Designing a minibinder against a DUF4347 domain-containing protein

The target was a DUF4347 domain-containing protein from Enterobacterales.

Target sequence: MGQYRRSLGDFNAFKTLSPSEKQEQTVELVLSDDNQYQFFIDNPRNERAPRLNIVGHGDKGGQTFQGDIPGAHLLTPVQLAERLRAQIIITGARCIRLVSCRAGATGFAQALANELRLPVKAPIGTVTVFEAMKGRFWILKKPANMRKPEEHLFLWYFPGG

Starting binder: MLTPEEALREQLRAARAELRALRAELRRRPHPPGEVVTVTAGGATAILTRDGIIRVRVGDHRHMFDLDDPEDADNLEILLR

Computed backbone of the complex, before any changes:
Amino acid sequence: MGQYRRSLGDFNAFKTLSPSEKQEQTVELVLSDDNQYQFFIDNPRNERAPRLNIVGHGDKGGQTFQGDIPGAHLLTPVQLAERLRAQIIITGARCIRLVSCRAGATGFAQALANELRLPVKAPIGTVTVFEAMKGRFWILKKPANMRKPEEHLFLWYFPGG
Amino acid sequence: MLTPEEALREQLRAARAELRALRAELRRRPHPPGEVVTVTAGGATAILTRDGIIRVRVGDHRHMFDLDDPEDADNLEILLR
Repeated sequence: MGQYRRSLGDFNAFKTLSPSEKQEQTVELVLSDDNQYQFFIDNPRNERAPRLNIVGHGDKGGQTFQGDIPGAHLLTPVQLAERLRAQIIITGARCIRLVSCRAGATGFAQALANELRLPVKAPIGTVTVFEAMKGRFWILKKPANMRKPEEHLFLWYFPGG
Repeated sequence: MLTPEEALREQLRAARAELRALRAELRRRPHPPGEVVTVTAGGATAILTRDGIIRVRVGDHRHMFDLDDPEDADNLEILLR
């Protein structure tokens, strides 16, 4: 995620949601055992395969990932992959969603997919993560005013690409 | 030389015609579940696979849209409008 700041527009949109929508639109982020990233699990295909969502910052050049955690290291795709392997086994994840700004467009997601031999979904533009309620986070594409939403899509990257 | 973002946008534009053609073919006639539907135009191919996934190949680049994933369904609506 390229920027961690709360957006006033995002906050106002969230406030108009019903309580059930707020619960459904937010996730609890779990801190990894090595204190290097936050994550959560979802199942977008209902019962088919768990997806491991990894949350953190990407750099402008697409060379490193860093969790939004004090003391977290800057990690290359190889280094992040090394840290994710145990988590993948524990969760049974069949694919990764990398919630980190521009990770798709910069080549970071492709390199990670190659290292893990798993599909990786990642944004080509920006993504916003903010704590919308205590302990719960809203992960939002950053398409302010619906302008150019095609610049912020989450796309798939496959091993061997 | 294109930046990575510019190259990606060009790839997606090149895939659009094939995705539209695939969508039109799917709407033109019923097909049984699990049927593979392929549309090829020039150097690009769009395929609906047996498990309900659309794959697009443009040269050496591949894109995927899992129609059971709401995020991918939204991606297609955005790309093809």

None of these binders was made or tested, and all structures and binding effects are predictions.

1. The first variant changed binder proline 70 to tryptophan, glutamate 71 to glutamine and asparagine 75 to glutamine. The predicted effect on binding, judged against the starting design as the reference, was a large reduction. No reliable pose emerged. Glu71 had formed salt bridges with target Arg97 and Lys121, which neutral glutamine cannot do. That loss may have mattered, though the other replacements could also have contributed.

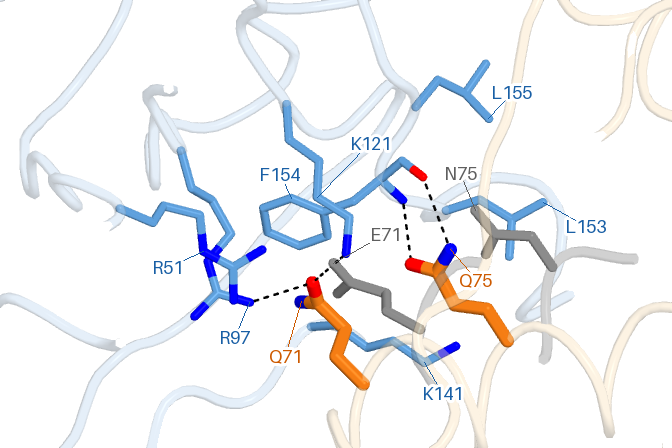
Binder glutamate 71 and asparagine 75 to glutamine (old side chains gray, new orange), near target Arg97, Lys121 and Phe154 (blue). In every panel, a dashed line is a polar contact in that particular model; the discussion ignores those that don't recur across predictions.

2. Binder glutamate 71 went to phenylalanine and arginine 81 to threonine. This form was predicted to perform far worse than the reference. Its placement was uncertain. Arg81 had made no lasting contact, so the likelier cause was removing the negative charge beside target Arg97 and Lys121.

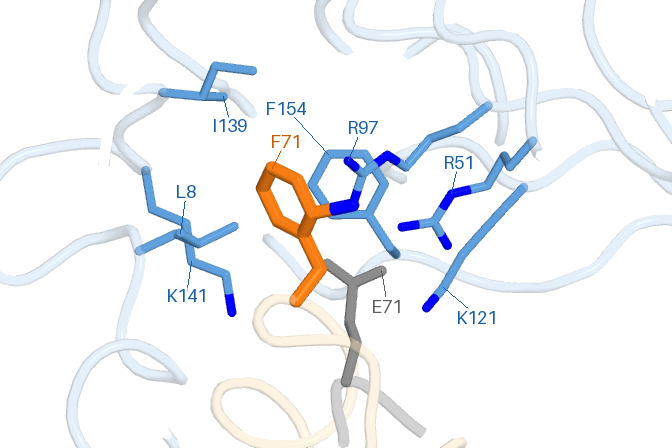
Binder glutamate 71 to phenylalanine, near target Arg97, Lys121 and Phe154.

3. With binder glutamate 71 changed to methionine and isoleucine 78 to glutamate, computed binding came out far weaker than for the reference. No dependable complex resulted. Methionine could not keep the salt bridges, and a charge replaced the hydrocarbon that had rested against target Pro149, Glu150 and Leu153. Either could have been costly.

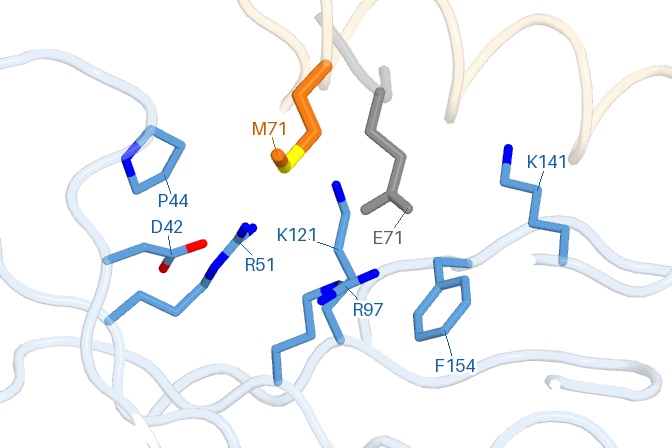
Binder glutamate 71 to methionine, overlaid on the earlier design's pose, near target Arg97 and Lys121.

4. Binder aspartate 66 went to glycine and aspartate 68 to leucine. Against the reference, this variant lost heavily on predicted affinity. Both aspartates had paired with target Arg45, and Asp68 also with target Arg48. Removing both charges may explain why the binder could no longer be placed reliably, and glycine may also have loosened its fourth strand.

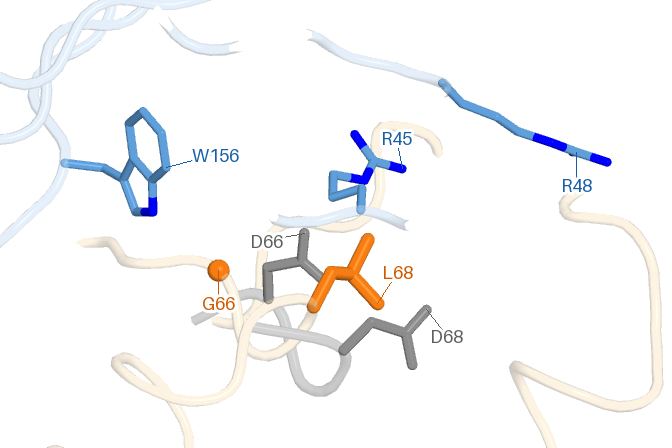
Binder aspartate 66 to glycine and aspartate 68 to leucine, near target Arg45 and Arg48.

5. Binder methionine 64 went to phenylalanine, glutamate 71 to aspartate and isoleucine 78 to glutamate. The modelled effect on binding, relative to the reference, was a large reduction. The pose was unresolved. Aspartate kept the charge but may have been too short to reach its partners. However, Met64 had lain against target Trp156 and Phe158, and Ile78 also contacted the target, so no single replacement could be blamed.

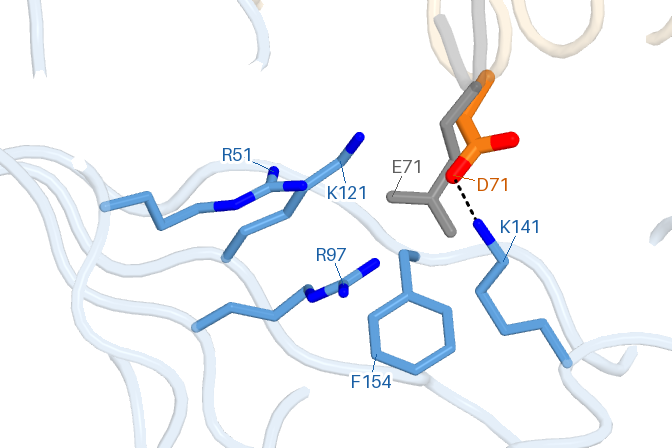
Binder glutamate 71 to aspartate, near target Arg97 and Lys121.

6. Binder threonine 40 went to serine, aspartate 68 to alanine and asparagine 75 to serine. This form was predicted to perform better and became the reference. Ala68, in a loop, still touched target Arg45 but gave up the salt bridges. Ser75 only grazed target Leu153 and Phe154, losing a hydrogen bond, while position 40 stayed off the interface. Binder Glu71 gained contact with target Lys141, which may have helped, but the contacts did not fully explain the gain.

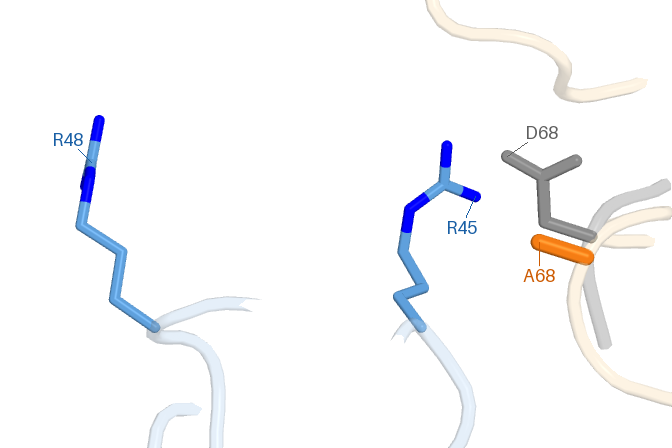
Binder aspartate 68 to alanine, near target Arg45 and Arg48.

7. With binder aspartate 51 changed to glutamate and alanine 68 to leucine, predicted binding came out about equal to the reference, and neither replacement was kept. Position 51 hydrogen-bonded to target Arg45 through backbone, which probably explains its tolerance. Leu68 touched that arginine as alanine had, suggesting that leucine itself was not the main problem in variant 4.

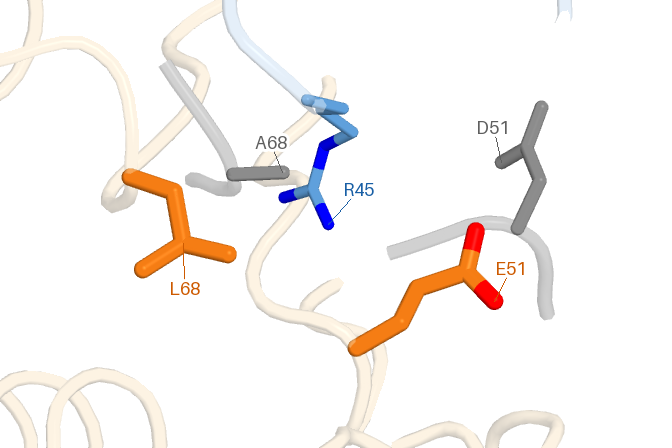
Binder aspartate 51 to glutamate and alanine 68 to leucine, near target Arg45.

8. Binder aspartate 66 went to glutamine and isoleucine 78 to tyrosine. The variant lost to the reference by a wide margin on expected affinity. No trustworthy pose was found. Glutamine removed the charge paired with target Arg45, and tyrosine may have been too bulky beside target Pro149 and Leu153.

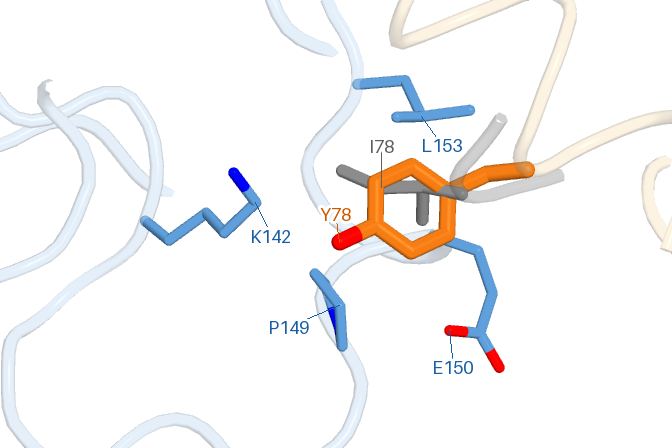
Binder isoleucine 78 to tyrosine, near target Pro149, Glu150 and Leu153.

9. Binder glutamate 18 went to phenylalanine and aspartate 74 to glutamate. The predicted effect on binding was an improvement, making this the reference. On the binder's second helix, Asp74 had paired with target Lys142, whereas the longer glutamate reached Lys141 as well. That reach plausibly helped, though Phe18, off the interface, could not be ruled out. Binder Glu5 lost contact with target Ala105.

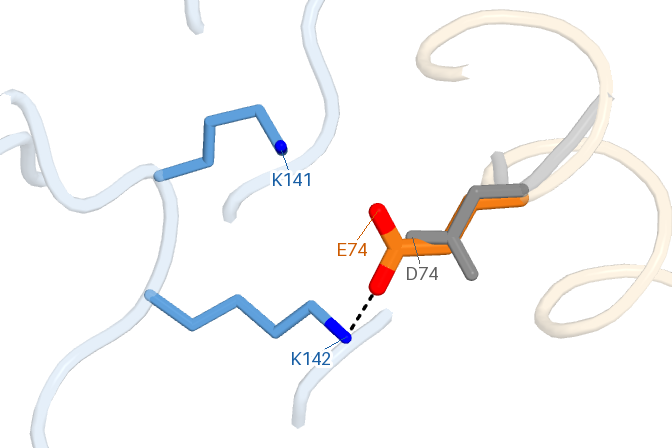
Binder aspartate 74 to glutamate, near target Lys141 and Lys142.

10. Binder isoleucine 53 went to valine, alanine 68 to arginine and aspartate 72 to asparagine. This form was computed to perform far worse than the reference. It had no well-defined pose. Asp72 had made a salt bridge to target Lys121 and a hydrogen bond to target Trp156. Neutralizing it may have hurt, as may placing a positive charge beside target Arg45, which Ile53 had only brushed.

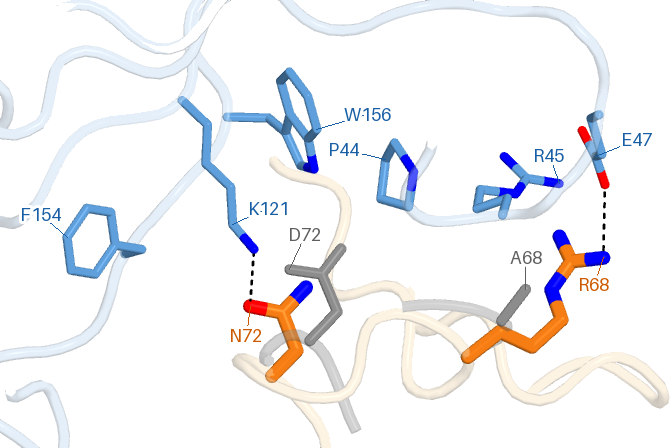
Binder aspartate 72 to asparagine and alanine 68 to arginine, near target Arg45, Lys121 and Trp156.

11. With binder aspartate 51 changed to serine and isoleucine 53 to phenylalanine, modelled binding came out about equal to the reference, which stayed in place. The backbone hydrogen bond at position 51 survived again. Phe53 leaned more fully on target Arg45, while binder Glu71 lost contact with target Lys141, perhaps offsetting any benefit.

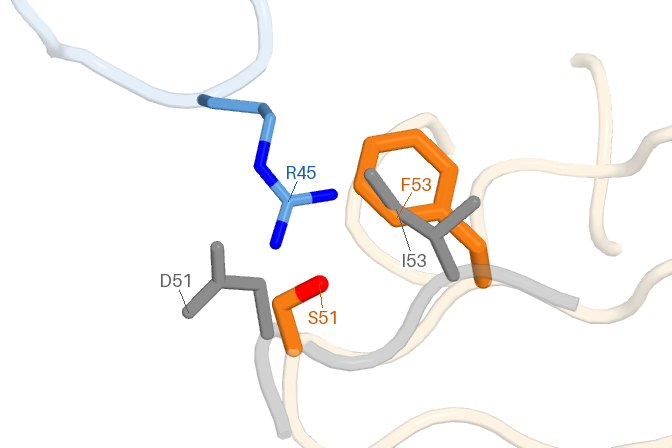
Binder aspartate 51 to serine and isoleucine 53 to phenylalanine, near target Arg45.

12. Binder alanine 7 went to serine and valine 58 to isoleucine. This variant won on predicted affinity and became the reference. Neither position, in the first helix and third strand respectively, touched the target consistently before or after, so the contacts left the gain unexplained.

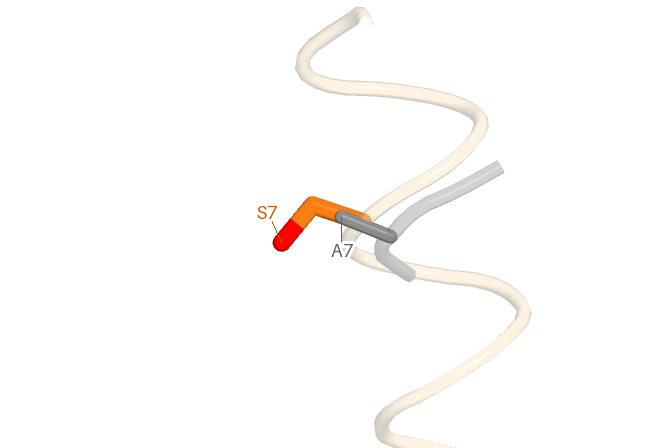
Binder alanine 7 to serine, with no target residue close enough to draw.

13. Binder leucine 8 went to tyrosine, arginine 62 to valine and aspartate 66 to glutamate. The computed effect on binding, judged against the reference, was a large reduction. Tyr8 still touched target Ala105 but traded Ile124 and Leu155 for Tyr157. Val62 lost arginine's contact with target Phe158 and its hydrogen bond to the Pro159 backbone. Glu66 kept the salt bridge to target Arg45, although binder Asp51 lost its hydrogen bond there. These losses apparently outweighed new packing by binder Arg9 and Ser75.

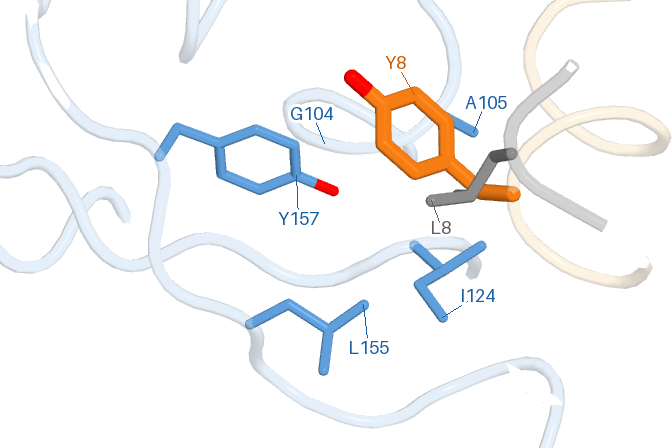
Binder leucine 8 to tyrosine, near target Ala105, Ile124, Leu155 and Tyr157.

14. Binder proline 4 went to histidine and leucine 79 to arginine. This form was predicted to perform far worse than the reference. Its position on the target was uncertain. Pro4 had only skimmed target Ala105 and Thr106, whereas Leu79 had sat against target Leu153, so putting a charge into that hydrophobic contact seemed the likelier cause.

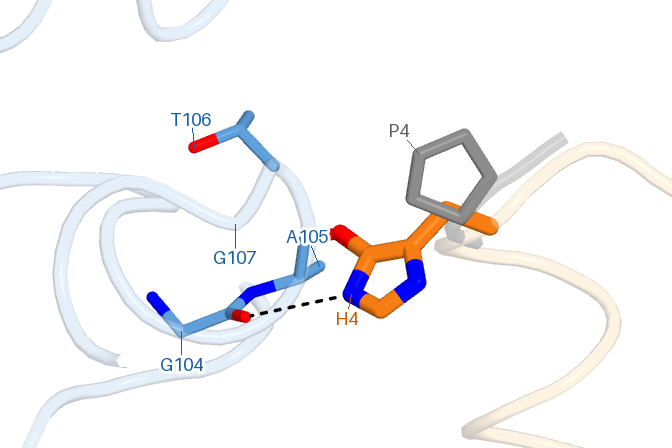
Binder proline 4 to histidine, near target Ala105 and Thr106.

15. With binder proline 4 changed to isoleucine, glutamate 5 to glutamine and glutamate 71 to leucine, predicted binding came out far weaker than for the reference. The pose shifted. Gln5 lost the salt bridge to target Arg102, and Leu71 lost those to target Arg97 and Lys121. New packing between Ile4 and target Thr106 apparently could not compensate.

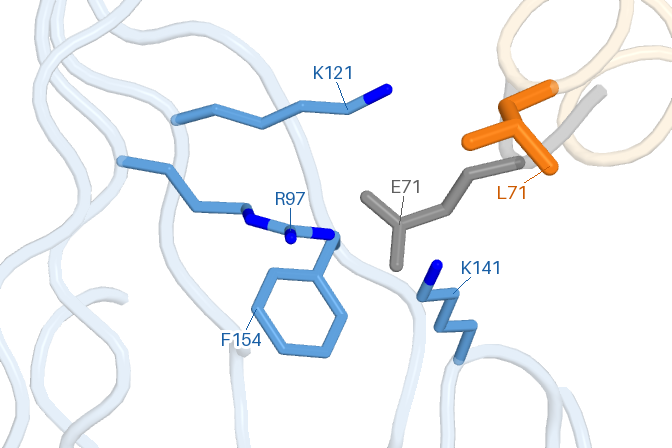
Binder glutamate 71 to leucine, near target Arg97, Lys121 and Phe154.

The best design was variant 12, predicted to bind far better than the start. It carried the replacements from variants 6, 9 and 12, giving Ser7, Phe18, Ser40, Ile58, Ala68, Glu74 and Ser75.

Final binder: MLTPEESLREQLRAARAFLRALRAELRRRPHPPGEVVTVSAGGATAILTRDGIIRVRIGDHRHMFDLADPEDAESLEILLR

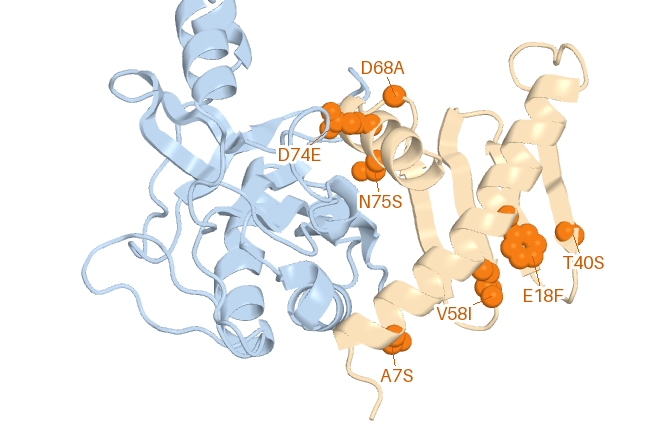
The final complex, with the target pale blue, the binder pale orange and side chains that differ from the start as orange spheres.

The predictions favored acidic binder side chains facing the target's arginines and lysines. Binder Glu71 paired with target Arg97 and Lys121, Asp69 with target Arg51 and Lys121, and Asp72 with target Lys121. Binder Asp66, Glu74 and Glu5 engaged target Arg45, Lys141 and Arg102, respectively. They also favored nonpolar side chains on the target's hydrophobic surface: binder Leu8, Leu12 and Phe65 against target Leu155, Met64 against target Trp156 and Phe158, and Ile78 and Leu79 against target Leu153. Binder Arg62 added a hydrogen bond to the target backbone.

Binder position 51 tolerated glutamate or serine, and position 68 did not need its charge. The predictions argued against replacing Glu71, neutralizing Asp66 or Asp72, putting a charge at positions 78 or 79, or placing tyrosine at positions 8 or 78. Each of those changes came with other replacements, so these cautions are inferences, best supported for Glu71, where every variant that altered it fared far worse.